Biochemist: The target is an ACT domain-containing protein from Oscillibacter sp.: MVQPFNNMRSGRIITFYSLLKDKPGVLSTVLSLFAASGANILTINQSIPTNGCAAVTISAETSDMTVALDEMVERIISEREIIKFEILAG

The starting binder is an antibody Fv: VH: QVQLVQSGAEVKKPGASVKVSCRASGYTVTEYAMHWVRQAPGQGLEWMGWSNARFGRTNYTQKFQGRVTLTTDTSINTAYMELSRLRPDDTAVYYCARSNGEFQLSGIGNPWGQGTLVTVSS VL: QSVLTQPPSASGSPGQSVTISCTGTSNYDDDDFFVSWYQHHPGKAPKLMIYENSERPSGVPDRFSGSKSGNTASLTVSGLQAEDEADYYCNSDDDNHRSVFGGGTKLTVL

Predicted structure:
Amino acid sequence: MVQPFNNMRSGRIITFYSLLKDKPGVLSTVLSLFAASGANILTINQSIPTNGCAAVTISAETSDMTVALDEMVERIISEREIIKFEILAG
Amino acid sequence: QVQLVQSGAEVKKPGASVKVSCRASGYTVTEYAMHWVRQAPGQGLEWMGWSNARFGRTNYTQKFQGRVTLTTDTSINTAYMELSRLRPDDTAVYYCARSNGEFQLSGIGNPWGQGTLVTVSS
Amino acid sequence: QSVLTQPPSASGSPGQSVTISCTGTSNYDDDDFFVSWYQHHPGKAPKLMIYENSERPSGVPDRFSGSKSGNTASLTVSGLQAEDEADYYCNSDDDNHRSVFGGGTKLTVL
Repeated sequence: MVQPFNNMRSGRIITFYSLLKDKPGVLSTVLSLFAASGANILTINQSIPTNGCAAVTISAETSDMTVALDEMVERIISEREIIKFEILAG
Repeated sequence: QVQLVQSGAEVKKPGASVKVSCRASGYTVTEYAMHWVRQAPGQGLEWMGWSNARFGRTNYTQKFQGRVTLTTDTSINTAYMELSRLRPDDTAVYYCARSNGEFQLSGIGNPWGQGTLVTVSS
Repeated sequence: QSVLTQPPSASGSPGQSVTISCTGTSNYDDDDFFVSWYQHHPGKAPKLMIYENSERPSGVPDRFSGSKSGNTASLTVSGLQAEDEADYYCNSDDDNHRSVFGGGTKLTVL
């Protein structure tokens, strides 16, 4: 079987884990970077902050992104208030 | 198993340069940042810098800016640390270490290399 | 520049608990101070024991625990064993993604 149009068969849904400083506007900045990159956010799950940090899990459809995944990730991890950013299995 | 294997001990004269290699196995060197840390005799651990080949970025302590160069040869899965204009107080064991997460610019994880002794003497 | 201060030494007997402190020099608050701890046996490579103040990497025994209050982080080693005799370093990042180590604490098991 031939797969000539992988991005046309199904979207690539990636789940991201982030550890953010618990400050106003930090999550909003992350979500704006997803949107600016053309990632379509499907779910956002945020933990209750502990020790000044909040864990946020974001699932996004990435098949129509306008920049490479690595470029979006680099923009996100360059923000001062982002402590950790990972791709989870999924 | 994920492993970092460093090049062997070196003896250098003041004013020379040294280039220490750190070969990764069990993962691709572009997946994680590589940190470099040294320990001079009788002293604690001193962070020198990191390089992230995935994003084409490096960062150094101010102390080493202008003397340290961190590079990566992805074709042989190897990171390098070059320290120029060596002085006797650069005598130390030099370690490479993998970052703690794929996307972390900082945060030193596991594994560490076995260490490379660089001796600088006249 | 951040400076991390550790006591130069600590000691305990087998089976006891020992706590090693790591204090930042500036007015850190909870969202600015994240500490990792490294164990270093002479002649071997250092090893990450605790990250993000209290998380253990896979393979690190749960008798190693970390905590933080204000600008002071603590590493606690419970059920002390002879093999725990080592140097312990705290580490934190500054605002520019640069890392800094504390001066280290030599843990002796008596």

How does it sit?

Structural biologist: All structures and outcomes here are computed, with no experimental confirmation. Numbering runs sequentially along each chain; residues marked heavy or light are the binder's, and the rest are the target's.

Heavy Arg54, Phe55 and Arg57 line the target helix bearing Asp70, Glu74 and Ile77. Heavy Leu105 also touches Ile77, while heavy Phe103 spans that helix and the strand bearing Phe85. Light-chain carboxylates pair with Lys21, Lys23, Arg80 and Lys84.

Biochemist: Heavy Leu105, in CDR-H3, rests on Ile77. Does heavy L105K make this a weaker binder?

Structural biologist: Yes, predicted weaker. No reliable pose emerges, but a charge probably suits that nonpolar contact poorly.

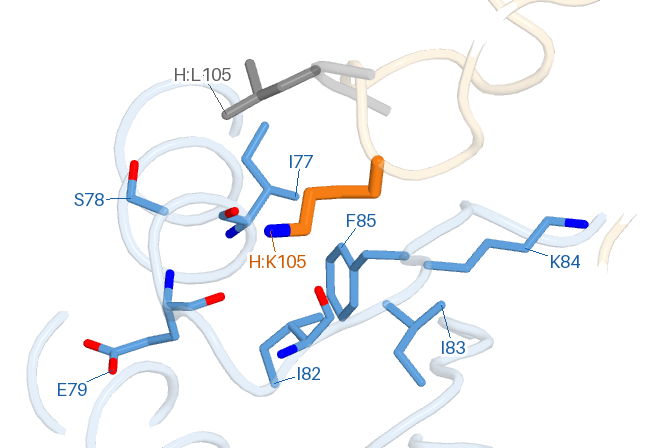
Heavy L105K overlaid on the earlier pose near Ile77 and Ile83, with the old side chain gray, the new orange and target residues blue. In every panel, a dashed line is a polar contact in that particular model; only those that persist from model to model count as bonds in the text.

Biochemist: Heavy Arg57 salt-bridges Glu74 and hydrogen-bonds Ser78; light Asp31 touches Lys23 and Gly52. What happens with heavy R57S/light D31L?

Structural biologist: Predicted binding improves, making this the parent sequence for the next step. Heavy Ser57 only grazes Glu74, and light Leu31 has no lasting contact. The pose shifts, separating light Asp32 from Lys23 and light Phe34 from Cys53. These losses don't explain the gain, and neither mutation can be credited alone.

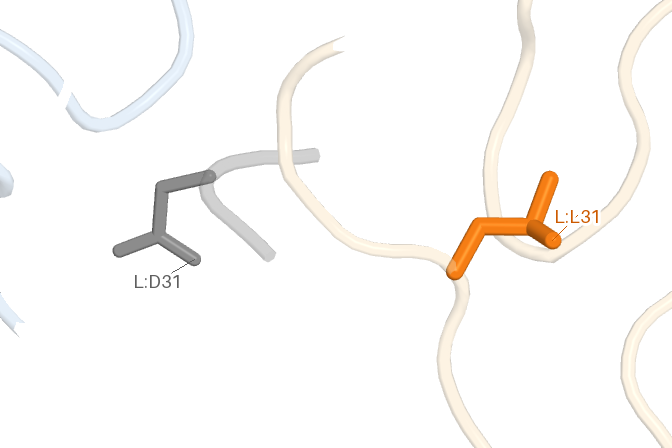
Light D31L, with the old binder overlaid on the new pose and no target residue nearby.

Biochemist: Heavy Asn110, in CDR-H3, has no stable target contact. Characterise the outcome of heavy N110D.

Structural biologist: Improved binding is predicted, and the mutation is kept. Heavy Asp110 also stays off the target, so the effect is presumably indirect. Heavy Phe55 gains Val73, heavy Phe103 gains Ile77 and heavy Leu105 gains Ile83, although some contacts with Ile87, Lys84 and Ser78 go.

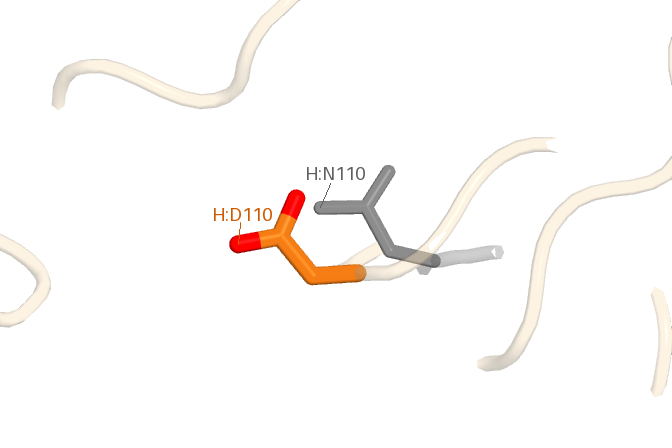
Heavy N110D, with no target residue close enough to draw.

Biochemist: Heavy Phe103 now lies against Val73, Ile77 and Phe85. Is heavy F103G likely to be harmful?

Structural biologist: Yes, very harmful in the prediction, with no dependable pose. Glycine has no side chain, so it probably leaves this hydrophobic patch uncovered and may loosen the loop.

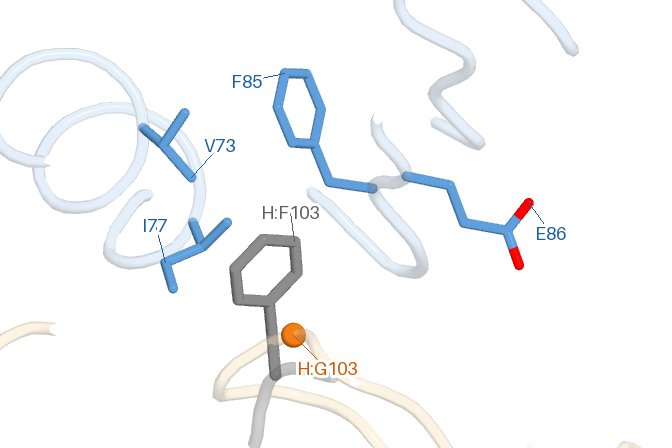
Heavy F103G overlaid on the earlier pose, beside Val73, Ile77 and Phe85.

Biochemist: Heavy Phe103 covers that patch, and light Phe33, in CDR-L1, touches Lys21 and Ile83. Could you help me understand how heavy F103L/light F33Y affects recognition?

Structural biologist: Modelled recognition improves, and both mutations join the parent sequence. Heavy Leu103 reaches the same residues. Light Tyr33 keeps its packing and adds hydrogen bonds to Lys21 and the Arg80 backbone. Those bonds plausibly help, though this step doesn't separate the mutations.

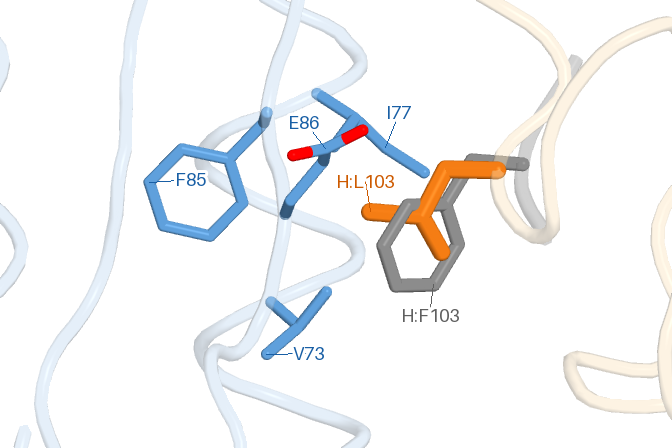
Heavy F103L beside Val73, Ile77 and Phe85.

Biochemist: Heavy Phe55 contacts Asp70, Val73, Glu74 and Ile77; heavy Leu105 contacts Ile77, Ile82, Ile83 and Lys84. What is the expected affinity change for heavy F55Y/L105Y?

Structural biologist: A large predicted decrease. Both tyrosines keep those partners, and heavy Tyr105 hydrogen-bonds the Ile77 backbone. However, light His97 loses its bond to that backbone, light Asp95 its Arg80 salt bridge, and heavy Leu103 its Val73 contact. The added bulk may displace neighbours.

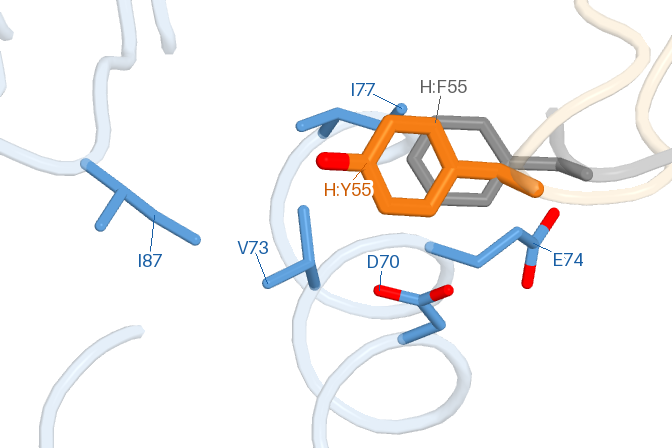
Heavy F55Y among Asp70, Val73, Glu74 and Ile77.

Biochemist: Heavy Ser57 brushes Glu74, and heavy Leu103 covers Val73, Ile77 and Phe85. Does heavy S57K/L103F weaken the binder?

Structural biologist: Yes, it is predicted to. Yet heavy Lys57 salt-bridges Glu74, and heavy Phe103 additionally reaches Glu86 and Ile87. The contacts don't account for the decline.

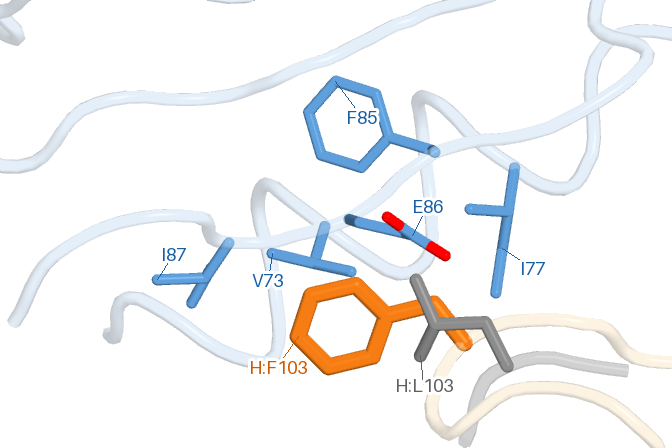
Heavy L103F beside Val73, Ile77, Phe85, Glu86 and Ile87.

Biochemist: Light Asp32, in CDR-L1, forms a salt bridge with Lys21. What happens when the binder carries light D32P?

Structural biologist: Binding is expected to deteriorate. Light Pro32 makes no persistent contact, and light Tyr33 lets go of Lys21 and the Arg80 backbone. The aspartate probably both pairs with the lysine and helps position the tyrosine.

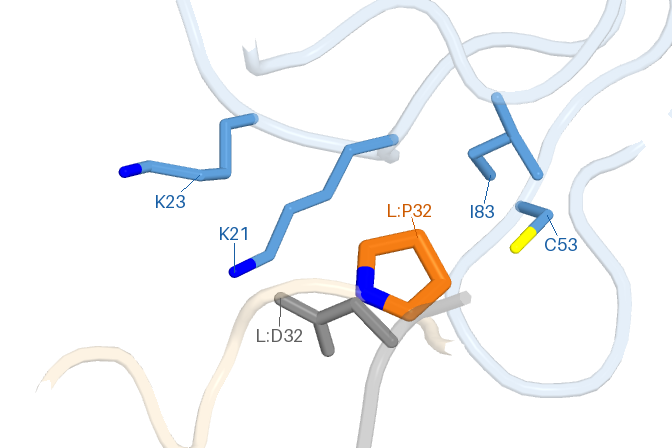
Light D32P near Lys21, Lys23, Cys53 and Ile83.

Biochemist: With heavy Leu103 on the hydrophobic patch and light Asp32 on Lys21, how would you characterise heavy L103P/light D32Y?

Structural biologist: Severely impaired predicted binding. Heavy Pro103 trades Val73 for Glu86, light Tyr32 finds no steady partner, and light Tyr33 loses its hydrogen bonds. Light Asp30 gains Lys23 and light Tyr33 gains Cys53, apparently too little to offset disturbing both regions.

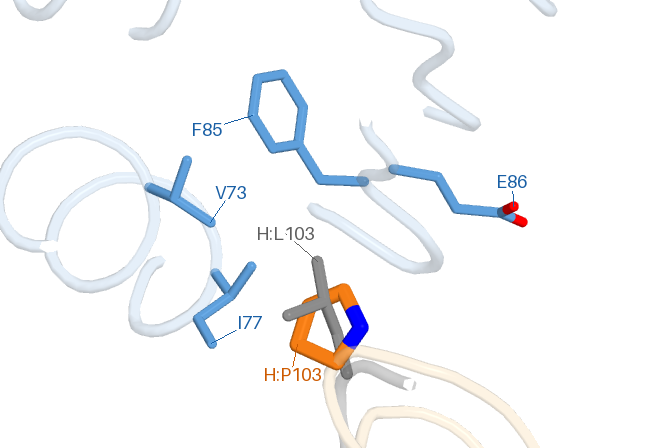
Heavy L103P beside Val73, Ile77, Phe85 and Glu86.

Biochemist: Heavy Leu105 spans Ile77 and Ile82 through Lys84, while light Asp32 holds Lys21. Is heavy L105Y/light D32P likely to hurt?

Structural biologist: Yes, the predicted harm is large. Heavy Tyr105 keeps Ile77 and hydrogen-bonds Glu74 but leaves Ile82 through Lys84. Light Pro32 lacks the salt bridge, and light Tyr33 loses its Arg80 bond. The two sets of losses probably compound.

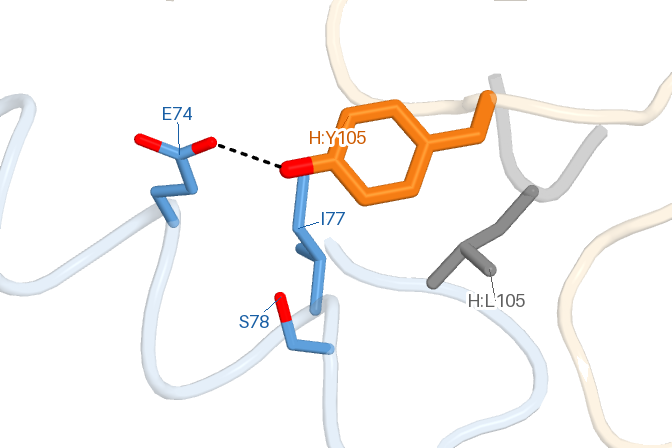
Heavy L105Y near Glu74, Ile77 and Ser78, with the old binder overlaid on the new pose.

Biochemist: Heavy Phe55, in CDR-H2, lies along the helix from Asp70 to Ile77. I wonder how heavy F55Y alone affects recognition.

Structural biologist: Predicted recognition suffers greatly. Heavy Tyr55 retains Asp70 and Glu74 but loses Val73 and Ile77, and light His97 loses its Ile77 backbone bond. Only a hydroxyl is added, which suggests that this site has little tolerance for extra polarity or length at the ring's tip.

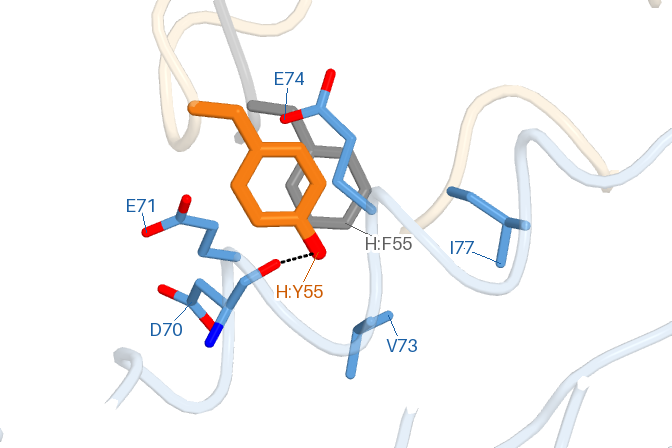
Heavy F55Y near Asp70, Glu71, Val73, Glu74 and Ile77.

Biochemist: Heavy Leu105 links Ile77 with Ile82 through Lys84. What affinity change is expected for heavy L105Y alone?

Structural biologist: A computed decrease. Heavy Tyr105 stays on Ile77 and hydrogen-bonds Glu74 and Ser78, giving up the other partners. Polar bonds, which compete with water, seem a poor replacement for leucine's fit.

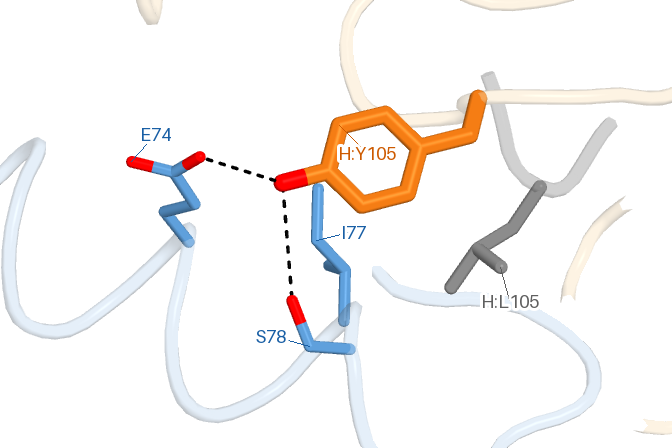
Heavy L105Y beside Glu74, Ile77 and Ser78, with the old binder placed on the new pose.

Biochemist: Heavy Phe55 sits on the helix and light Asp32 pairs with Lys21. Does heavy F55Y/light D32P give a weaker binder?

Structural biologist: Yes, much weaker by prediction. The pose is too uncertain to describe, but each mutation is also unfavorable alone.

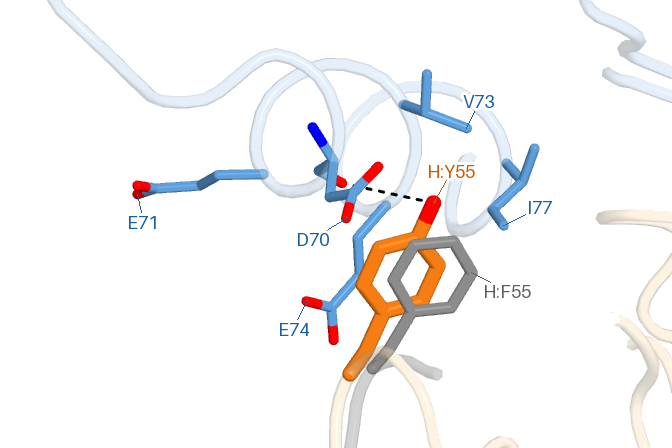
Heavy F55Y with Asp70, Val73, Glu74 and Ile77.

Biochemist: Light Ser99, in CDR-L3, has no regular target partner, while heavy Phe55 has its helix contacts. What happens with heavy F55Y/light S99G?

Structural biologist: Modelled binding deteriorates sharply. Light Gly99 remains out of contact, and heavy Tyr55 again misses Val73 and Ile77. Heavy Arg54 also loses packing against Asp70, and heavy Leu103 against Val73. The tyrosine alone could explain a drop this large.

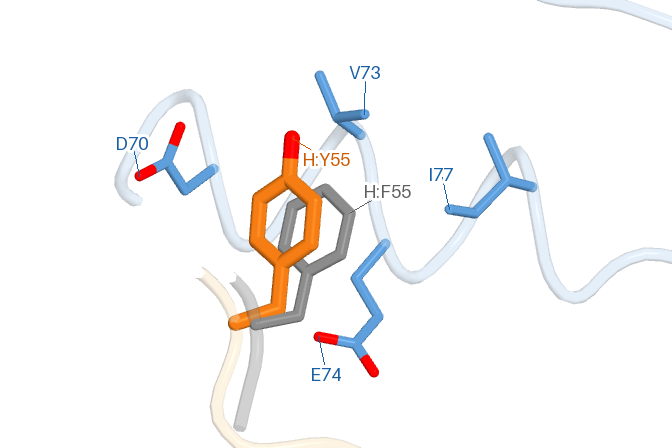
Heavy F55Y beside Asp70, Val73, Glu74 and Ile77.

Biochemist: Return to heavy Leu105, between Ile77 and Ile83, and light Asp32, on Lys21. Characterise heavy L105Y/light D32V.

Structural biologist: Greatly impaired binding is predicted. Heavy Tyr105 holds only Glu74 and Ile77, light Val32 disengages, and light Tyr33 loses its hydrogen bonds while gaining Cys53. Light Asp30 takes over the Lys21 salt bridge, but a nearby charge apparently cannot restore the arrangement.

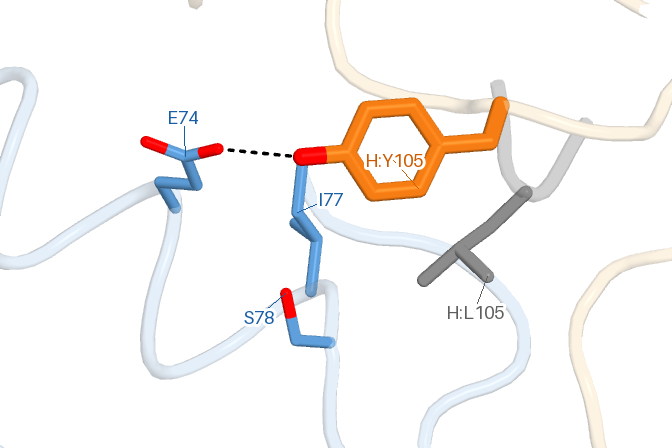
Heavy L105Y near Glu74, Ile77 and Ser78, with the old binder superposed on the new pose.

Biochemist: Heavy Ser99, in CDR-H3, makes no consistent contact; heavy Leu105 touches Ile77 and Ile82 through Lys84. Is heavy S99T/L105Y likely to be harmful?

Structural biologist: Yes, predicted harmful. Heavy Thr99 stays off the target, and heavy Tyr105 keeps only Ile77. As with that tyrosine alone, a poorer fit is the likely cause.

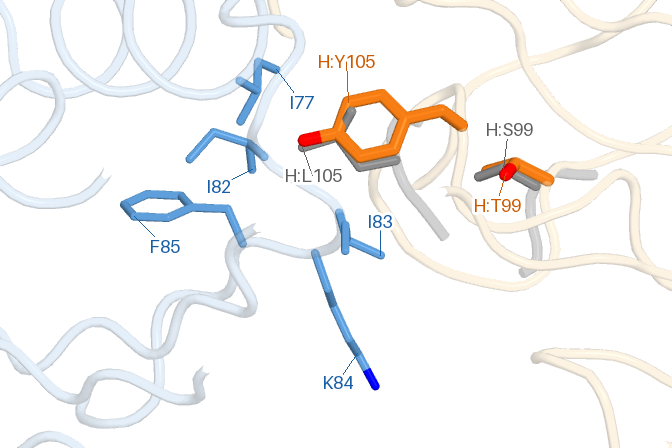
Heavy S99T/L105Y with Ile77, Ile82, Ile83, Lys84 and Phe85.

Biochemist: Heavy Arg54 salt-bridges Asp70. Light His97, in CDR-L3, hydrogen-bonds the Ile77 and Glu79 backbones and touches Ser78 and Arg80. How does heavy R54H/light H97Q affect recognition?

Structural biologist: Computed recognition suffers badly. Heavy His54 touches Phe5 and hydrogen-bonds Asn6 and Asp70, without a salt bridge. Light Gln97 keeps only Ile77 and Ser78, and light Asp95 loses Arg80. The lost charge pairs may matter, but neither mutation is isolated.

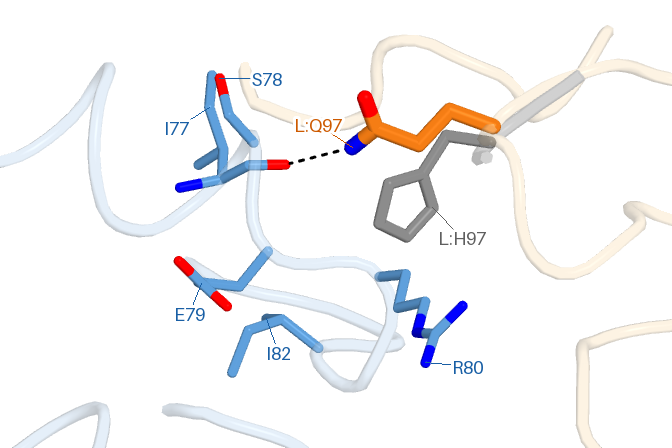
Light H97Q near Ile77, Ser78, Glu79 and Arg80.

Biochemist: Which design comes out best?

Structural biologist: The one carrying heavy R57S/F103L/N110D and light D31L/F33Y. It is predicted to bind far better than the start, with moderate confidence in its interface.

Its sequence is: VH: QVQLVQSGAEVKKPGASVKVSCRASGYTVTEYAMHWVRQAPGQGLEWMGWSNARFGSTNYTQKFQGRVTLTTDTSINTAYMELSRLRPDDTAVYYCARSNGELQLSGIGDPWGQGTLVTVSS VL: QSVLTQPPSASGSPGQSVTISCTGTSNYDDLDYFVSWYQHHPGKAPKLMIYENSERPSGVPDRFSGSKSGNTASLTVSGLQAEDEADYYCNSDDDNHRSVFGGGTKLTVL

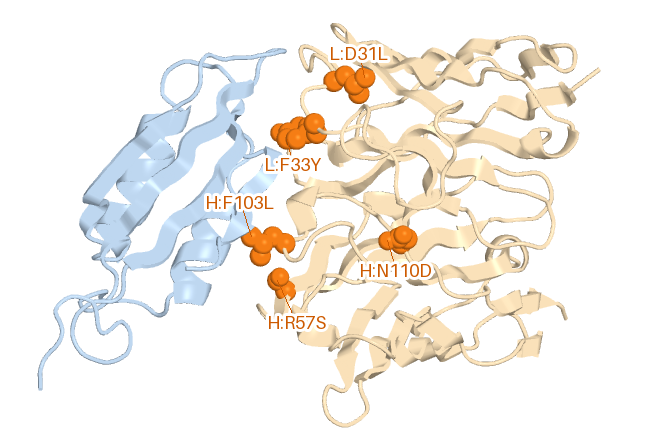
The final complex, with the target pale blue, the binder pale orange and the mutated side chains as orange spheres.

Biochemist: So what does this target want from a binder?

Structural biologist: The predictions favor nonpolar side chains around Ile77: phenylalanine at heavy 55 along the helix, leucine at heavy 105 reaching Ile82 through Lys84, and a substantial hydrophobe such as leucine at heavy 103 over Val73 and Phe85.

Around that core, the favored design matches charges: heavy Arg54 with Asp70, light Asp32 with Lys21, light Asp95 with Lys21 and Arg80, and light Glu52 with Lys84. Of these, only light Asp32 is mutated alone. Light Tyr33 and His97 hydrogen-bond the target backbone, and aspartate at heavy 110 seems to help indirectly.

The predictions argue against tyrosine at heavy 55, tyrosine or lysine at heavy 105, glycine at heavy 103 and proline at light 32, and against adding polar contacts at the expense of the hydrophobic fit.